# Side-chain swaps in a nanobody against Rpo4

A loop phenylalanine, lying among aliphatic and charged side chains, is the most distinctive residue of this largely helical site on DNA-directed RNA polymerase subunit Rpo4 from Thermofilum sp.

Target sequence: MAHASVSAGCPAVTYISRGLNTLPGSGGSPMKVLNERLVPLPVVARILEEESRKRELSSIEAITLEYAKKFSKFAADDAEELLNELESAGLPTEVAVQIVNVAPETEAELRTILAPLSRTFTADDIKRILSLVIKYKRKEVE

Starting nanobody sequence: QVQLVESGGGLVQAGGSLRLSCAASGSPISLYLTGWYRQAPGKQRELVAAINMFDEINYADSVKGRFTLSRDNAKNTVYLQMNSLKPEDTAVYYCNVKESRDYWGQGTQVTVSS

A model of the two together, with the target as the first chain:
Amino acid sequence: MAHASVSAGCPAVTYISRGLNTLPGSGGSPMKVLNERLVPLPVVARILEEESRKRELSSIEAITLEYAKKFSKFAADDAEELLNELESAGLPTEVAVQIVNVAPETEAELRTILAPLSRTFTADDIKRILSLVIKYKRKEVE
Amino acid sequence: QVQLVESGGGLVQAGGSLRLSCAASGSPISLYLTGWYRQAPGKQRELVAAINMFDEINYADSVKGRFTLSRDNAKNTVYLQMNSLKPEDTAVYYCNVKESRDYWGQGTQVTVSS
Repeated sequence: MAHASVSAGCPAVTYISRGLNTLPGSGGSPMKVLNERLVPLPVVARILEEESRKRELSSIEAITLEYAKKFSKFAADDAEELLNELESAGLPTEVAVQIVNVAPETEAELRTILAPLSRTFTADDIKRILSLVIKYKRKEVE
Repeated sequence: QVQLVESGGGLVQAGGSLRLSCAASGSPISLYLTGWYRQAPGKQRELVAAINMFDEINYADSVKGRFTLSRDNAKNTVYLQMNSLKPEDTAVYYCNVKESRDYWGQGTQVTVSS
């Protein structure tokens, strides 16, 4: 089980994703802040891109940035708004971050993410959660 | 662009009851954490009661057993039934909807005389 860790800098931001527990970011930076929180991959990418303009990233941070950019499904601003709406709907942060990272398109995908929660979701609940995700999905431009 | 209109405040004697209403427009409140906060003069705004998408309600300890939050999704309205009112409940009561950001009503004054 991976522990949440706090990155160097002020304020520090902690990333945890169910599918990403093996990312090298855990334990890679000294802890200097009083505050930690889970953030989705697009936000991780934004934070590390901003840091890279100020200083040289460590090899662990560079690998983390590459991964976050590759697997992000939303722009960072949209990811933050979606996360806020999912939390406001009543979902725990861990599950909300997973929903932002995965960007589920089907009821089956969403139910898989929700399965660790010890409660029943109606079909209407599932449709309402998906409607929040659809609201923020980006169309790719090629 | 969410608009919230509170009503039902007023002056009431200790032990009395009031029912606050908050009619929302611009967004379906059934999707979001919705409820009531209050602010007494010189104090910070504090949560009173809130209801989420799944009908789970969280009450401040100071109001449990006396206040009841309910939501009518068809009318896009939340209600706060306040019973056994105490002078300490005197405050401006604000309706709140937490979409991607907080939306607030104008506030309604509740004054409980001893």

All structures and binding outcomes were computed from models of the complex, not measured. Each variant was made from, and compared with, the baseline, the best design up to that point. Swaps refer to the nanobody, numbered sequentially rather than by an antibody scheme.

## Leucine 33 to asparagine and asparagine 52 to serine

In CDR1, Leu33 packed against target Ser88 and shared a backbone hydrogen bond with it, while Asn52 in CDR2 rested on target Gly90. The variant was predicted to bind better and became the baseline.

Asn33 only grazed Ser88, and Ser52 only grazed target Ala89. The nanobody's Met53 lost its backbone bond to Ala89, and its Phe54 left Gly90. However, binder Leu31 reached target Ser131, binder Asp55 formed a salt bridge with target Arg128, and binder Ser100 gained a backbone hydrogen bond with target Glu85. The benefit may have come from this resettling, with neither swap separately creditable.

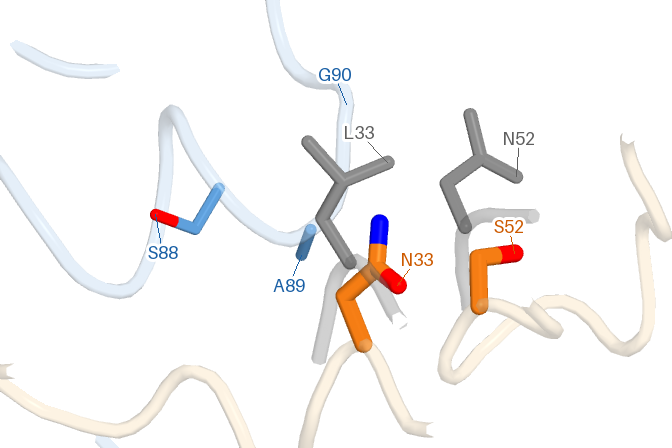
Leucine 33 to asparagine and asparagine 52 to serine near Ser88, Ala89 and Gly90, with old side chains gray, new ones orange and target residues blue. These views use one predicted model apiece and draw its polar contacts as dashes; only those that persist from model to model count as bonds in the text.

## Glutamate 99 to aspartate and serine 100 to leucine

In CDR3, Glu99 lay near the like-charged target Glu85, and Ser100 touched target Glu81 and Glu85, hydrogen-bonding to the latter. This pair scored far below the baseline. No reliable binding arrangement emerged. Aspartate kept the negative charge and leucine brought a nonpolar group beside acids, so either could have contributed.

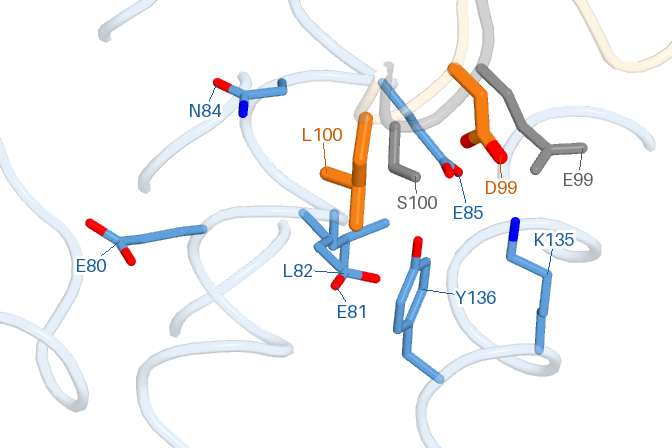
Glutamate 99 to aspartate and serine 100 to leucine, overlaid on the baseline pose near target Glu81 and Glu85.

## Phenylalanine 54 to isoleucine

Phe54 in CDR2 nestled among target Ala89, Leu91, Arg119, Phe121, Asp125 and Ile129. The swap was expected to reduce affinity greatly. Its complex could not be modelled confidently, suggesting that a smaller, branched hydrophobe could not replace the flat ring.

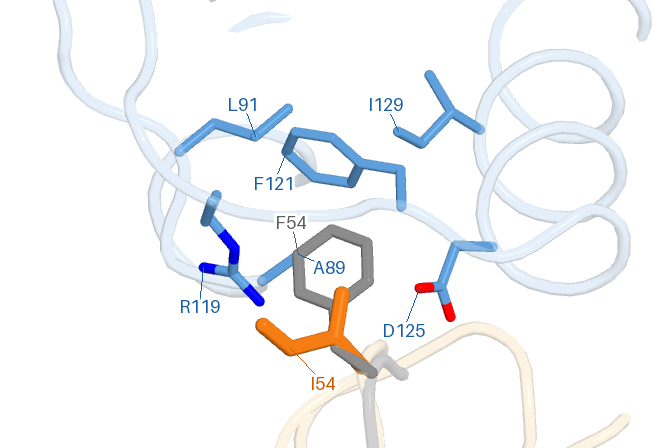
Phenylalanine 54 to isoleucine, overlaid on the baseline pose near target Leu91, Phe121 and Ile129.

## Methionine 53 to tyrosine and glutamate 56 to tryptophan

Met53 packed against target Ala89, Arg128, Ile129 and Leu132, with a backbone hydrogen bond to Arg128. Glu56, also in CDR2, formed a salt bridge with target Arg119. A much weaker binder was predicted. Its placement was uncertain, and crowding at 53 and the removal of the charge pair were both plausible causes.

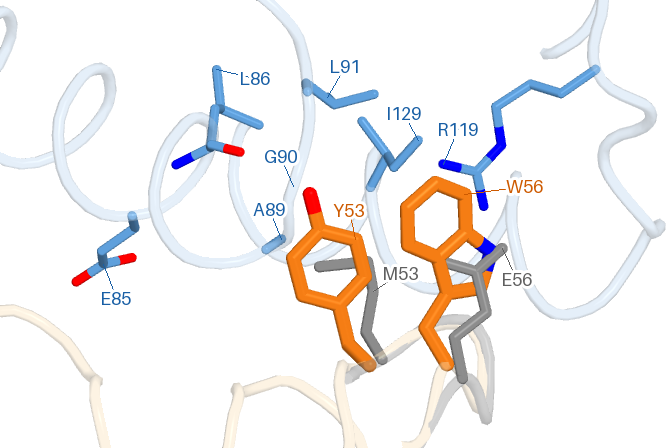
Methionine 53 to tyrosine and glutamate 56 to tryptophan, overlaid on the baseline pose near target Ala89, Arg119 and Ile129.

## Phenylalanine 54 to leucine and serine 100 to glycine

Phe54 occupied the pocket around target Phe121, and Ser100 lay against target Glu81 and Glu85. The variant was predicted to bind far worse. No dependable complex was obtained. Losing the ring or loosening CDR3 with glycine might each have mattered.

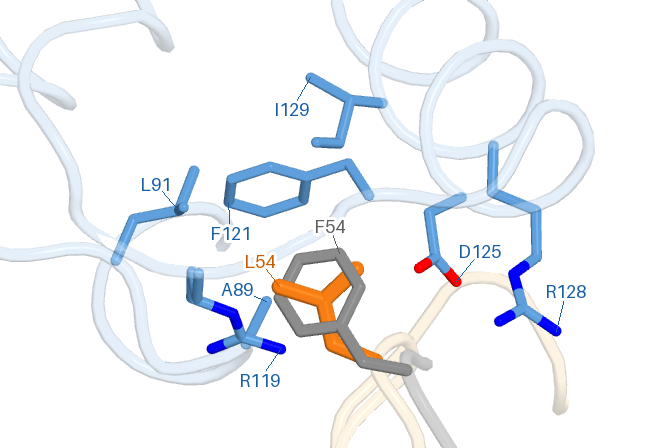
Phenylalanine 54 to leucine near target Leu91, Phe121 and Ile129.

## Serine 100 to histidine

Ser100 touched target Glu81 and Glu85 and had a backbone hydrogen bond with Glu85. Histidine was expected to enhance affinity and was carried forward. It kept the same contacts, which therefore did not explain the gain, although a larger polar ring may have suited the acidic surface.

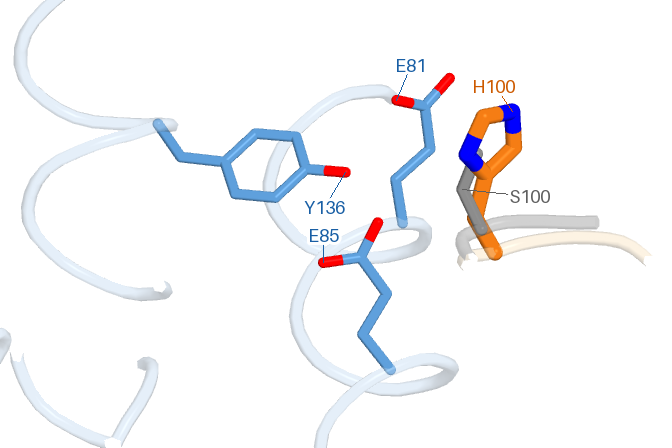
Serine 100 to histidine near target Glu81, Glu85 and Tyr136.

## Methionine 53 to tyrosine and phenylalanine 54 to tyrosine

Met53 contacted target Ala89, Arg128 and Leu132, next to Phe54 in its pocket. The double swap scored far below the baseline. The model found no convincing fit, perhaps because of added bulk at 53 or a hydroxyl in the largely nonpolar pocket.

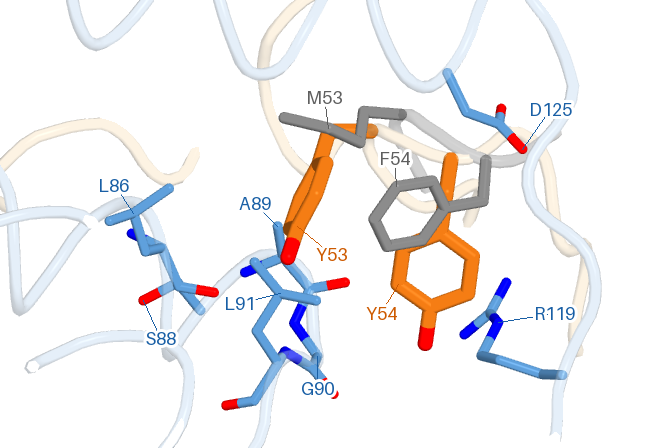
Methionine 53 to tyrosine and phenylalanine 54 to tyrosine, overlaid on the baseline pose near target Ala89, Leu91 and Asp125.

## Leucine 31 to valine

Leu31 in CDR1 lay on target Arg128, Ser131 and Leu132. Valine was predicted to bind worse. It retained Arg128 and Leu132 but lost Ser131, and binder Met53 parted from Leu132. The shorter side chain probably covered this helix less well.

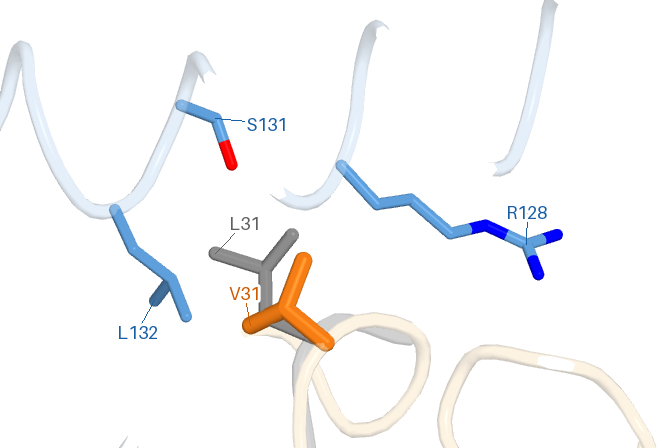
Leucine 31 to valine near target Arg128, Ser131 and Leu132.

## Phenylalanine 54 to proline and aspartate 55 to glutamate

Phe54 sat in its pocket, and the adjacent Asp55 paired with target Arg128. Together, the swaps were expected to reduce affinity sharply. The binding mode was unresolved. Proline removed the aromatic ring and constrained the backbone, a likelier cause than lengthening the acid, although neither was isolated.

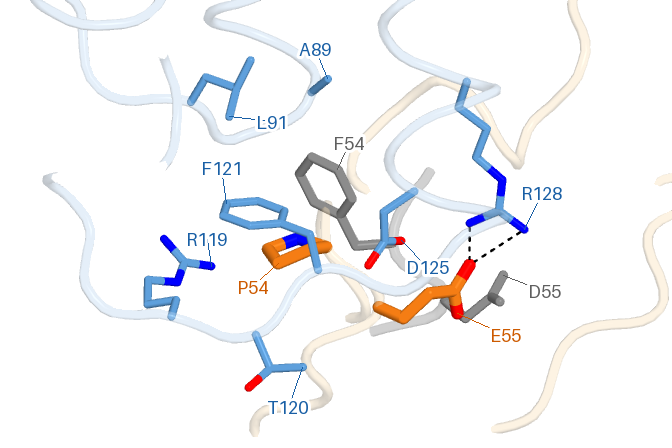
Phenylalanine 54 to proline and aspartate 55 to glutamate near target Phe121, Asp125 and Arg128.

## Serine 30 to glutamine and histidine 100 to lysine

Ser30 in CDR1 brushed target Arg128, while His100 lay against target Glu81 and Glu85. This variant was expected to be a much weaker binder. No trustworthy interface remained to show why. Placing a positive charge near the acids was evidently not enough in this combination.

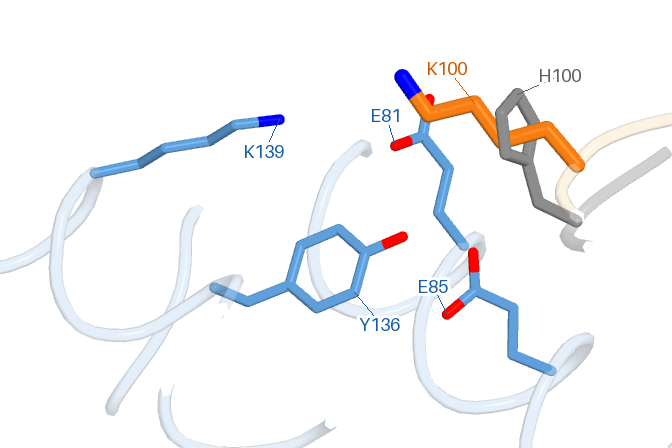
Histidine 100 to lysine near target Glu81, Glu85 and Tyr136.

## Phenylalanine 54 to leucine

Phe54, enclosed by target residues including Leu91, Phe121 and Ile129, was now changed to leucine alone. The result scored far below the baseline. As with isoleucine, there was no credible complex, implying that the pocket needed the ring's size and shape as well as hydrophobicity.

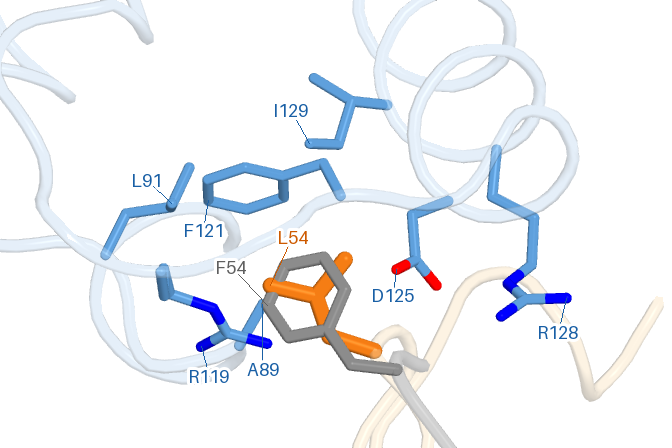
Phenylalanine 54 to leucine near target Leu91, Arg119 and Phe121.

## Glutamate 99 to phenylalanine

Glu99 remained close to target Glu85 and, in this baseline, also formed a salt bridge with target Lys135. Far worse binding was predicted for phenylalanine. The nanobody could not be placed with confidence. The ring may have been too bulky, and the salt bridge was forfeited.

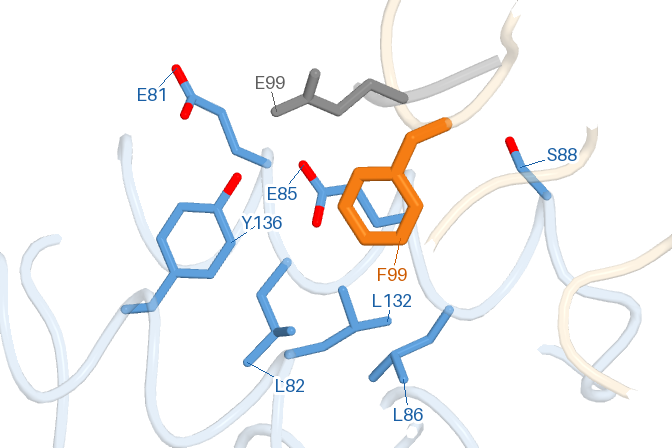
Glutamate 99 to phenylalanine, overlaid on the baseline pose near target Glu85, Leu132 and Tyr136.

## Tyrosine 32 to glutamate and glutamate 99 to tyrosine

Tyr32 in CDR1 packed against target Glu85 and Leu132 and hydrogen-bonded to target Lys135, the salt-bridge partner of Glu99. The pair was expected to reduce affinity markedly. No well-defined complex resulted. A new acid near Glu85 and another large ring at 99 were both possible liabilities.

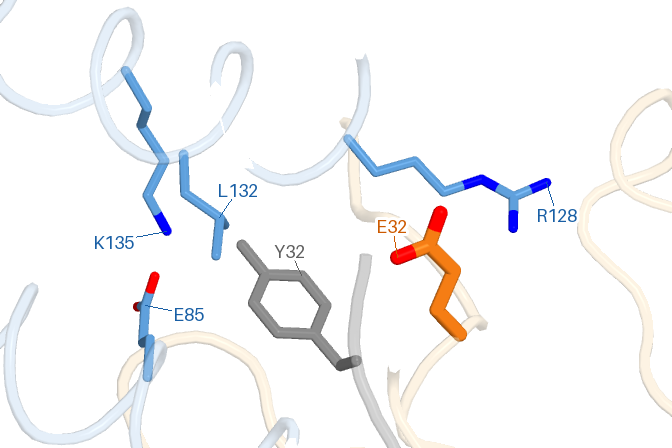
Tyrosine 32 to glutamate near target Glu85, Leu132 and Lys135.

## Serine 52 to asparagine and glutamate 99 to isoleucine

Ser52, which reverted to the starting residue here, made only slight contact with target Ala89. Glu99 lay between target Glu85 and Lys135. The variant was expected to be a stronger binder and became the baseline.

Asn52 packed against target Ala89 and Gly90, and Ile99 against Glu85. The nanobody gained hydrogen bonds from Tyr32 to target Glu85, and through backbone atoms from Ser30 to target Arg128 and Asn33 to target Ser88. Binder Leu31 lost target Ser131 and Leu132, and binder Met53 also lost Leu132. Relieving charge repulsion without a bulky ring may have outweighed the lost salt bridge, but Asn52 could equally have been responsible.

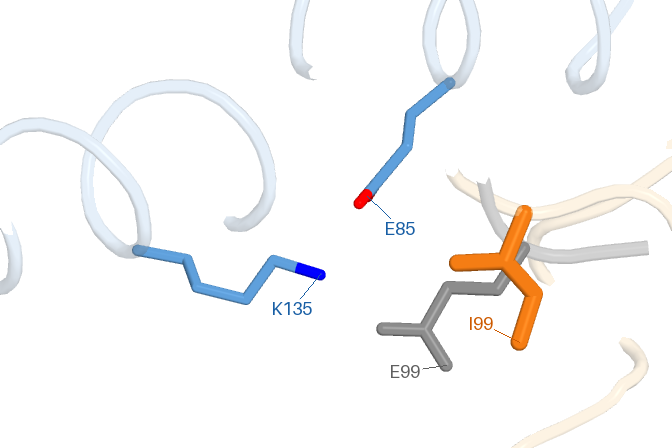
Glutamate 99 to isoleucine near target Glu85 and Lys135.

## Methionine 53 to tyrosine and isoleucine 99 to threonine

Met53 packed against target Ala89, Arg128 and Ile129, with backbone hydrogen bonds to the first two. Ile99 rested on target Glu85. This combination scored far below the baseline. Its pose was indeterminate, as for every Tyr53 variant, which cast suspicion on tyrosine without clearing threonine.

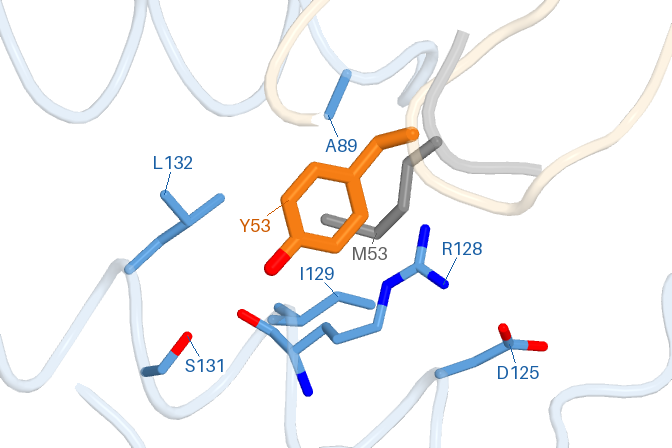
Methionine 53 to tyrosine near target Ala89, Arg128 and Ile129.

## The overall best design

The best design carried leucine 33 to asparagine, glutamate 99 to isoleucine and serine 100 to histidine. It was predicted to bind far better than the starting nanobody, with a confidently modelled interface.

Final sequence: QVQLVESGGGLVQAGGSLRLSCAASGSPISLYNTGWYRQAPGKQRELVAAINMFDEINYADSVKGRFTLSRDNAKNTVYLQMNSLKPEDTAVYYCNVKIHRDYWGQGTQVTVSS

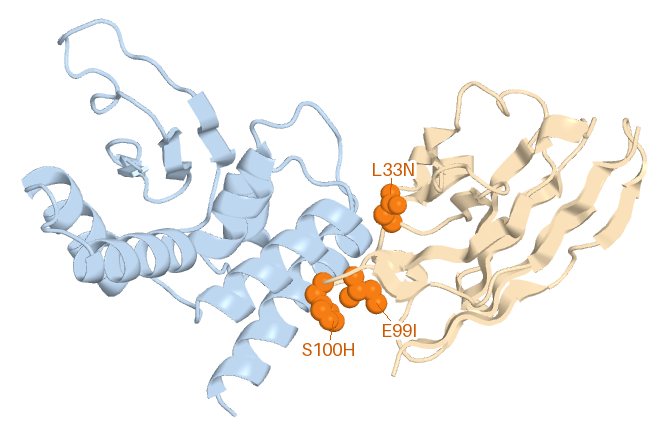
The whole final complex, with the target pale blue, the nanobody pale orange and side chains differing from the start as orange spheres.

## What the predictions favored at this site

The predictions most clearly favored phenylalanine at binder position 54, in the pocket around target Leu91, Phe121 and Ile129. Beside it, the best design kept a flexible Met53 and an acidic Glu56 paired with target Arg119. Leucine was preferred to valine at 31, and Tyr32 linked target Glu85 and Lys135. Binder Asn33, Asn52 and Lys98 held the target stretch from Ser88 to Gly90. In CDR3, the models favored an uncharged isoleucine at 99, tested only alongside Asn52, and histidine at 100, which finally touched target Glu81 and made a backbone hydrogen bond with target Asn84.

The predictions argued against aliphatic replacements at 54 and aromatic rings at 99. Tyrosine at 53 and leucine, glycine or lysine at 100 also appeared unfavorable, though only in paired swaps.